Nanobody designs against a Caballeronia chagasin family inhibitor

The target is a chagasin family peptidase inhibitor (I42) from Caballeronia.

Target sequence: MRSTFLLACVPLALLACSTQSNPTMNAIRTITEADRGAVVEMRTGERLAVCLNENPSTGFRWALDGEARLFDIEDNRYTAASANLGSGGQTCWFLRAKGVGQEAIAFKLWRHWEGDKSIAKRFEFTASVAPSN

Starting nanobody, numbered sequentially along the chain: QVQLVESGGGSVQAGGSLRLSCAASGVTGRIDSMGWFRQAPGKQREFVAAITLLFGSTYYADSVKGRFTITRDNAKNTMYLQMDSLKPEDTAVYYCNAYIELPNYRFRNYWGQGTQVTVSS

Modelled complex:
Amino acid sequence: MRSTFLLACVPLALLACSTQSNPTMNAIRTITEADRGAVVEMRTGERLAVCLNENPSTGFRWALDGEARLFDIEDNRYTAASANLGSGGQTCWFLRAKGVGQEAIAFKLWRHWEGDKSIAKRFEFTASVAPSN
Amino acid sequence: QVQLVESGGGSVQAGGSLRLSCAASGVTGRIDSMGWFRQAPGKQREFVAAITLLFGSTYYADSVKGRFTITRDNAKNTMYLQMDSLKPEDTAVYYCNAYIELPNYRFRNYWGQGTQVTVSS
């Protein structure tokens, strides 16, 4: 009669797996028009793409409306949806978080030569940026 | 370093024609559009015409549509405004404009010094 319970109760030590967790979060988040008014939580150094539909053949282009103080703008490029001229496409801003805080990031779709009265659409989201670990 | 230089202004009688030119130099960023604005004494600067560089599309203020024609010579980086059937109310200083991308991927308006157009009755 030998009952020996070797119960190795290793406490799940430590949720230490968070220490390597975040290089893969960079550059994969894409904000689209479906995310209008969202709060986006991120850390300094993380990247974000903001991609909005436009048809430049109409003269309308998306532009940042105001500041993006917590970000560096790393690129802005337009991609046509098809090879057909004038069919429209998508413009993307590529952003990298550089500062801690909370900031609304806003865009307007306009013909800049007609001024604010030409604004046809607005888009906005709120960035909530925490320090990197 | 961006410079916009207008030429071709002057005086003409009502019903006459003038052709403005704008030469751009020192441009290092993408040009989204070029255009013309005008300012009469005591009035705000107003839009006259624009041409986009991506598709070459043209746009006009209602007051000049059908009388003015904007064109661009890509080889010479020069823009023109042909002004026909001129009226006294077209009297203004005409400014060349270009909307140019900065290194931070924002766009900025650049302006020429302006050229006087005077239309007498």

All structures and binding outcomes here are computational predictions, and none has been measured.

1. Change: S33I+Y105G. Predicted verdict: destabilizing for binding. In the binder's CDR1, Ser33 donates or accepts a hydrogen bond with target His112, whereas Ile33 can only rest against His112 and Trp113. In CDR3, Tyr105 lies along the target strand from Ile73 to Asn76 and hydrogen bonds to the Glu74 backbone, while Gly105 merely grazes Ile73 and Trp93. Either loss could be responsible, and the starting design remains the parent.

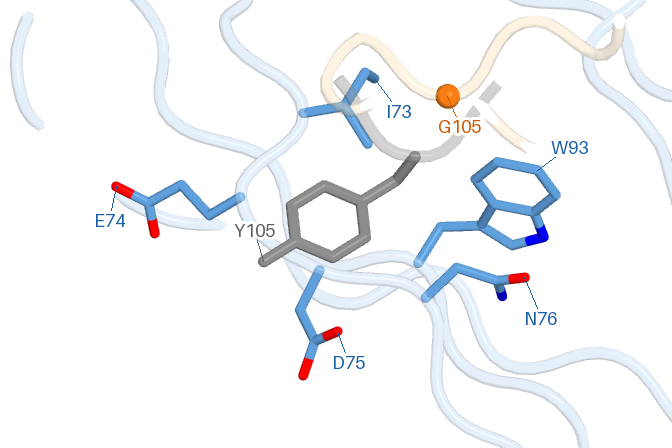
Y105G beside target Ile73, Glu74, Asp75, Asn76 and Trp93, with the old side chain in gray, the new in orange and target residues in blue. Only one of the repeated predictions is pictured each time, with dashes for its possible hydrogen bonds; a bond that most other predictions lack is treated as absent in the text.

2. Under Y99L, the predicted affinity moves sharply downward. Tyr99 in the binder's CDR3 sits against target His112, and with leucine there the complex cannot be placed reliably. A branched aliphatic side chain seems a poor substitute for the phenol ring.

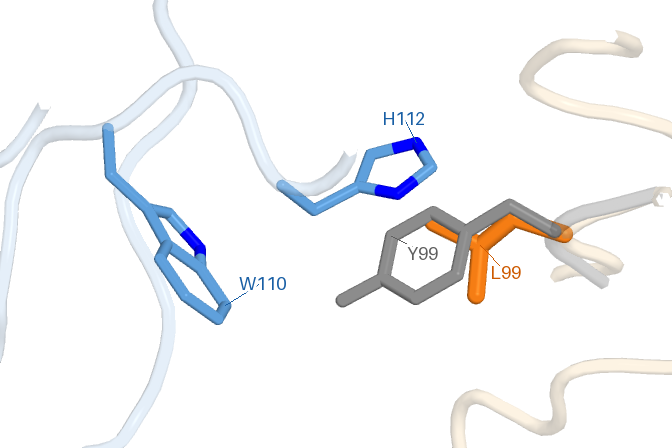
Y99L laid onto the parent's pose, near target Trp110 and His112.

3. If Y99F is introduced, the expected verdict for binding is severe impairment. Phenylalanine keeps the ring that meets target His112, yet the binding mode again becomes uncertain. This points to a role for the tyrosine hydroxyl, although the parent's contacts do not show what that role is.

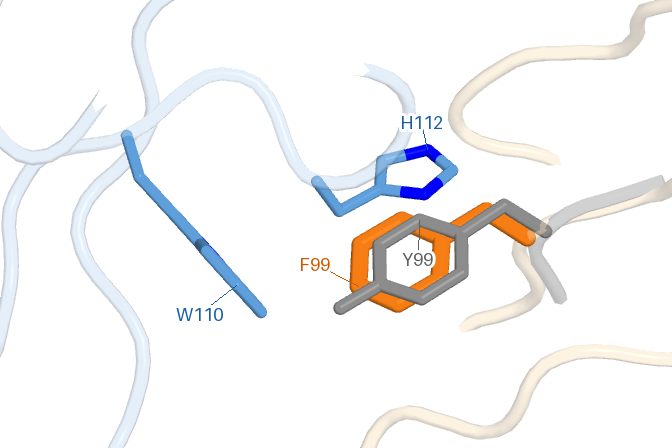
Y99F near target Trp110 and His112.

4. Modelled binding by the F55H+Y99Q design trails far behind that of the parent. The binder's CDR2 residue Phe55 normally touches target Pro56, Ser57 and Leu85, and Tyr99 touches His112. With both made more polar, no dependable arrangement emerges. The earlier results make the loss of Tyr99 a likely cause, leaving the effect of His55 unknown.

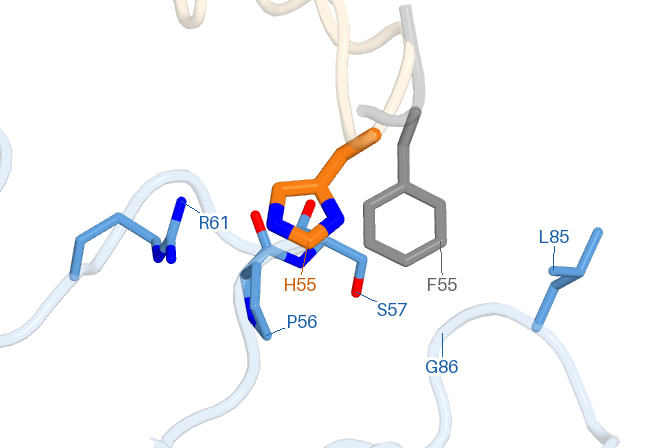
F55H laid onto the parent's pose, near target Pro56, Ser57, Arg61, Leu85 and Gly86.

5. Next to the parent, the Y105D design is predicted to bind the target worse. Asp105 gives up the tyrosine's broad contact and backbone hydrogen bond, and only brushes target Ile73. A short acid is probably ill suited to a strand that carries Glu74 and Asp75. New contacts elsewhere, including a salt bridge from binder Arg30 to target Asp75, do not make up the difference.

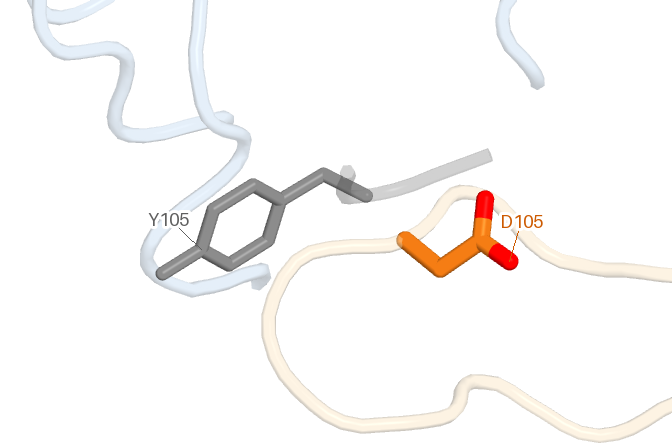
Y105D with the old binder laid onto the new pose, where no target residue is close enough to be drawn.

6. Benchmarked against the parent, the S33Y design ranks lower for predicted binding. Tyr33 leans on target His112 and Trp113 but loses the serine's hydrogen bond. In CDR3, binder Tyr105 and Arg106 also lose their hydrogen bonds to the backbone of target Glu74 and Gly66. The extra bulk may shift the way the whole nanobody sits.

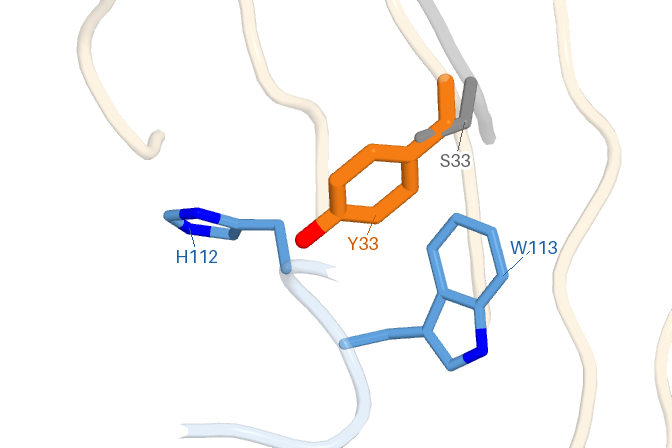
S33Y beside target His112 and Trp113.

7. Change: Y59R+Y105K. Predicted verdict: strongly destabilizing for binding. Tyr59 in the binder's CDR2 hydrogen bonds to the backbone of target Ser57 and Gly59 and nestles against Thr58, Gly59, Arg111 and Trp113. Exchanging it and Tyr105 for flexible cations leaves the docking uncertain. Arg59 might be repelled by target Arg111, but its effect cannot be separated from the loss of the ring at 105.

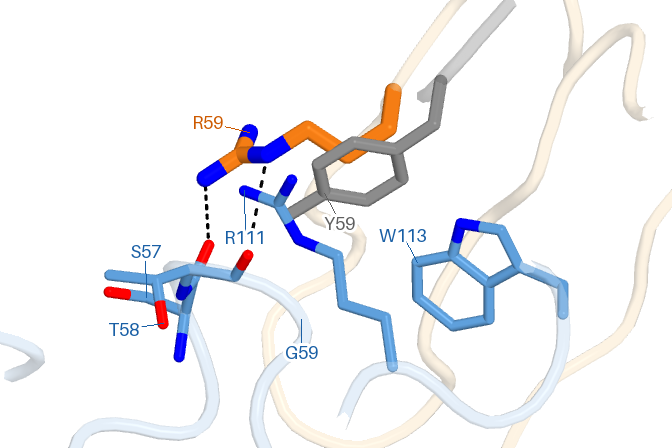
Y59R near target Ser57, Thr58, Gly59, Arg111 and Trp113.

8. Under F55V+Y105F, the predicted affinity moves upward. Binder Val55 keeps target Pro56 and Ser57 but lets go of Leu85. Phe105 still covers target Ile73, Glu74 and Asp75, without the Asn76 contact or the backbone hydrogen bond, and binder Leu54 now reaches target Tyr78. The ring at 105 appears to matter more than its hydroxyl. Neither replacement can be credited alone, and both are carried forward in the new parent.

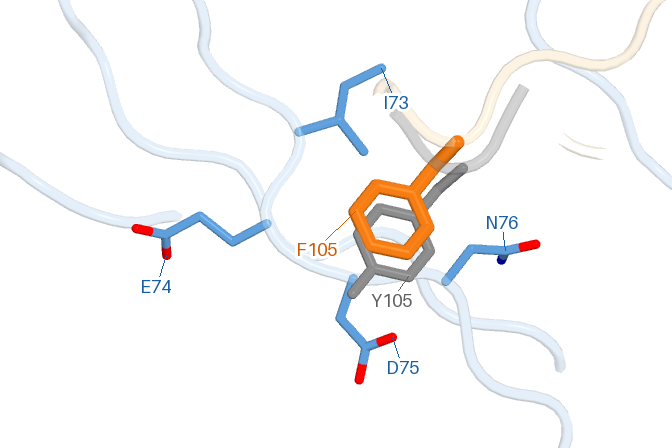
Y105F along target Ile73, Glu74, Asp75 and Asn76.

9. If R106W is introduced, the expected verdict for binding is impairment. Arg106 in the binder's CDR3 touches target Leu64 and hydrogen bonds to the Gly66 backbone. Trp106 spreads over Leu64, Gly66, Glu67, Ala68 and Ile73 but forms no such bond. This acidic loop may prefer a positively charged hydrogen bond donor to a larger hydrophobic surface.

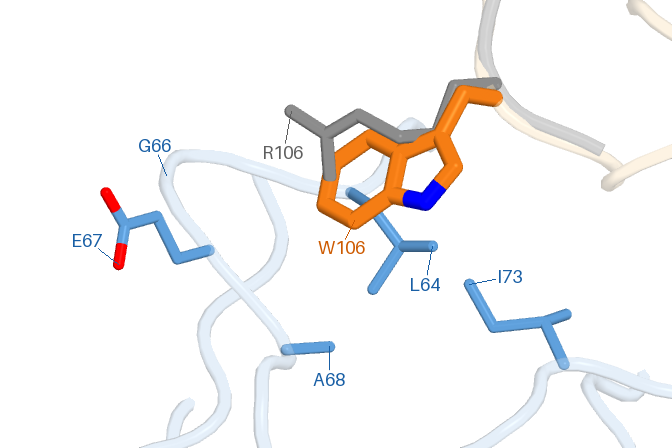
R106W against target Leu64, Gly66, Glu67, Ala68 and Ile73.

10. Modelled binding by the F105G design falls well short of the parent's. The ring that covers target Ile73, Glu74 and Asp75 is gone, and glycine makes only glancing contact with Ile73, Asn76 and Trp93. This single replacement shows the value of the side chain, which probably both covers the strand and limits the flexibility of CDR3.

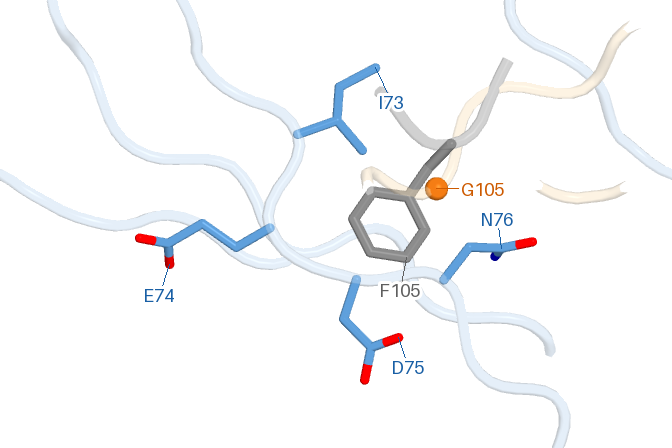
F105G beside target Ile73, Glu74, Asp75 and Asn76.

11. Next to the parent, the A50G design is predicted to bind about equally well. The methyl group of Ala50, in the binder's CDR2, touches target Trp113, while glycine has no lasting contact. Binder Asp32 gains a hydrogen bond to target His112, and Tyr59 loses touch with target Arg111. The methyl seems dispensable, perhaps because binder Phe37, Phe47, Thr52 and Tyr59 also surround Trp113. The parent keeps Ala50.

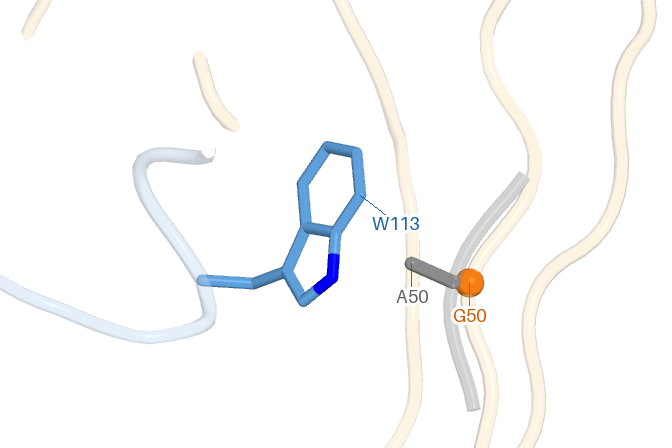
A50G beside target Trp113.

12. Benchmarked against the parent, the Y59I+N104R design ranks far lower for predicted binding. Binder Ile59 still meets target Thr58 and Gly59 but loses the backbone hydrogen bonds and the reach to Arg111 and Trp113. In CDR3, Asn104 only skims target Ile73, and Arg104 brings a positive charge close to target Lys98. Lost anchoring and charge repulsion are both plausible causes.

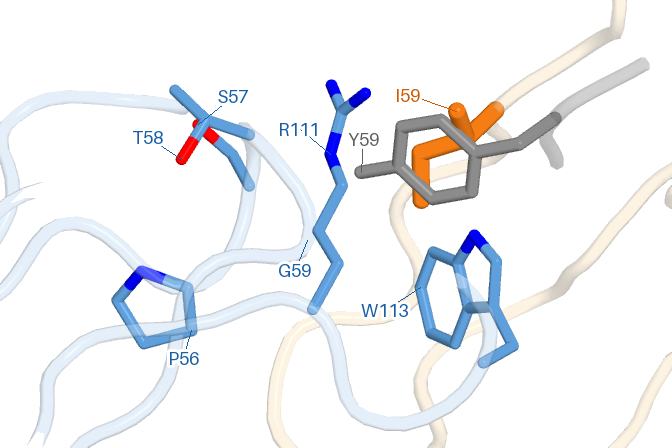
Y59I near target Pro56, Ser57, Thr58, Gly59, Arg111 and Trp113.

13. Change: E101Q. Predicted verdict: stabilizing for binding. Glu101 in the binder's CDR3 has no persistent partner, whereas Gln101 hydrogen bonds to target Asn76, and binder Phe107 settles against target Trp93. The amide is about the same size as the acid, can donate a hydrogen bond, and removes a negative charge facing an acidic strand, which may explain the gain. This design becomes the parent.

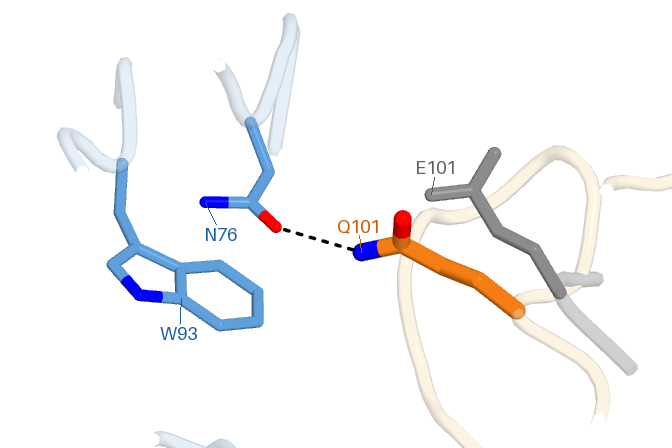
E101Q near target Asn76 and Trp93.

14. Under D32E, the predicted affinity moves upward. Both acids at this CDR1 position form a salt bridge with target Arg61, and the only other change is that binder Val55 loses contact with target Ser57. The contacts therefore do not explain the gain, though the longer side chain may reach the arginine with less strain. Glu32 is carried forward.

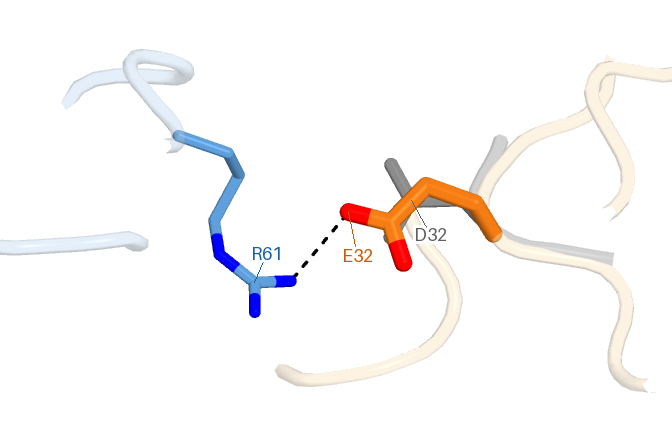
D32E with target Arg61.

15. If S33I is introduced, the expected verdict for binding is severe impairment. Binder Ile33 again trades the hydrogen bond to target His112 for nonpolar contact with His112 and Trp113. CDR2 rearranges too, with Thr52 leaving target Trp113 and Val55 moving from target Pro56 to Ser57. Together with the tyrosine result, this suggests that position 33 needs a small polar side chain.

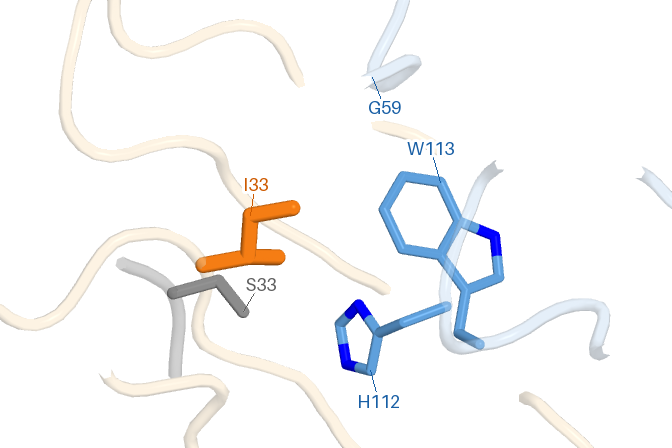
S33I near target Gly59, His112 and Trp113.

16. Modelled binding by the Y59V+N109H design lags far behind that of the parent. Binder Val59 retains only target Trp113 and loses the hydrogen bonds to the Ser57 and Gly59 backbone. At CDR3 position 109, histidine touches target His112 as lightly as asparagine does. The loss of Tyr59 is the likelier cause, although the pair does not isolate it.

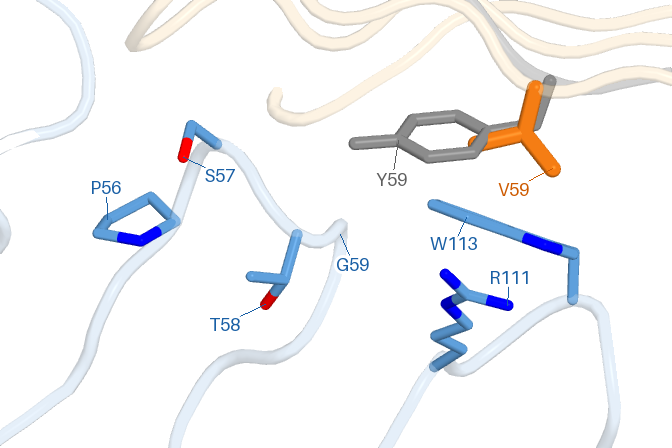
Y59V near target Pro56, Ser57, Thr58, Gly59, Arg111 and Trp113.

17. Next to the parent, the N109S design is predicted to bind about as well. Binder Asn109 has only a faint contact with target His112, and the shorter serine has no steady one. The position appears peripheral, and the parent is unchanged.

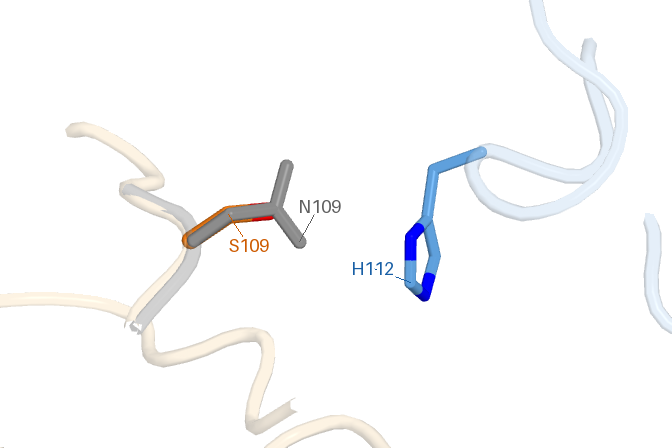
N109S near target His112.

18. Benchmarked against the parent, the A50I+L54F design ranks about equally for predicted binding. Binder Ile50 touches target Trp113 as alanine does, and Phe54 meets target Pro56 and Tyr78 as leucine does. The larger hydrophobic side chains seem to fit without finding new partners, and neither is kept.

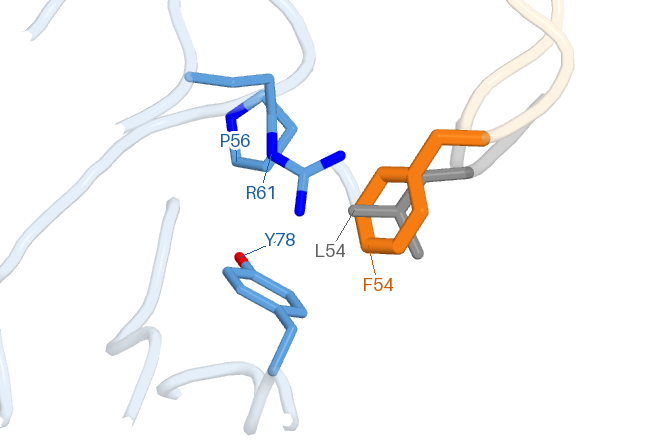
L54F near target Pro56, Arg61 and Tyr78.

The best design overall comes from design 14 and carries D32E+F55V+E101Q+Y105F. It is predicted to bind far better than the starting nanobody, with a confidently modelled interface.

Final sequence: QVQLVESGGGSVQAGGSLRLSCAASGVTGRIESMGWFRQAPGKQREFVAAITLLVGSTYYADSVKGRFTITRDNAKNTMYLQMDSLKPEDTAVYYCNAYIQLPNFRFRNYWGQGTQVTVSS

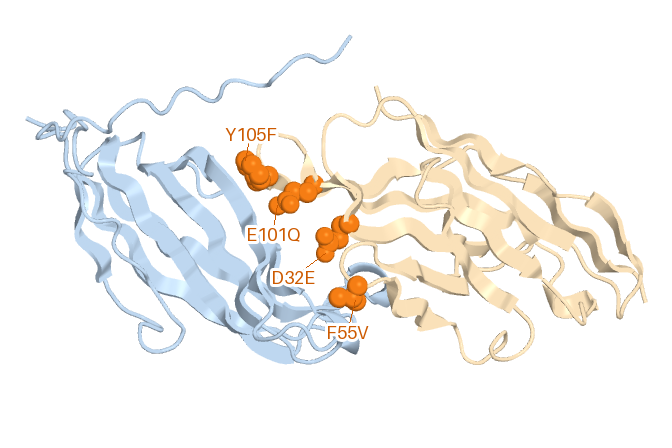
The final complex, with the target in pale blue, the binder in pale orange and the side chains that differ from the start as orange spheres.

The predictions favor a binder that encloses target His112 and Trp113. Binder Phe37, Phe47, Ala50, Thr52 and Tyr59 surround the tryptophan, while the histidine is best met by a small hydrogen bonding serine at 33 and by tyrosine at 99, where even phenylalanine is too great a change. Tyr59 also holds the backbone of target Ser57 and Gly59. Every design lacking it fares much worse, though each carries a second replacement.

Along the target strand from Ile73 to Asn76, the predictions favor an aromatic ring at binder position 105 and a neutral amide at 101, with Phe107 against target Trp93. Arginine is preferred to tryptophan at 106, and in the final model it hydrogen bonds to the target Glu67 backbone and touches Ile73. Target Arg61 calls for an acid at 32, preferably glutamate. Hydrophobic residues at 54 and 55 cover target Pro56, with Leu54 also reaching Tyr78, and positions 50, 54 and 109 appear to allow some variation.

The predictions argue against bulk at 33, replacing either Tyr59 or Tyr99, glycine at 105, and acids at 101 or 105. Added contact area is a poor trade on this target when it costs a hydrogen bond at 33 or 106.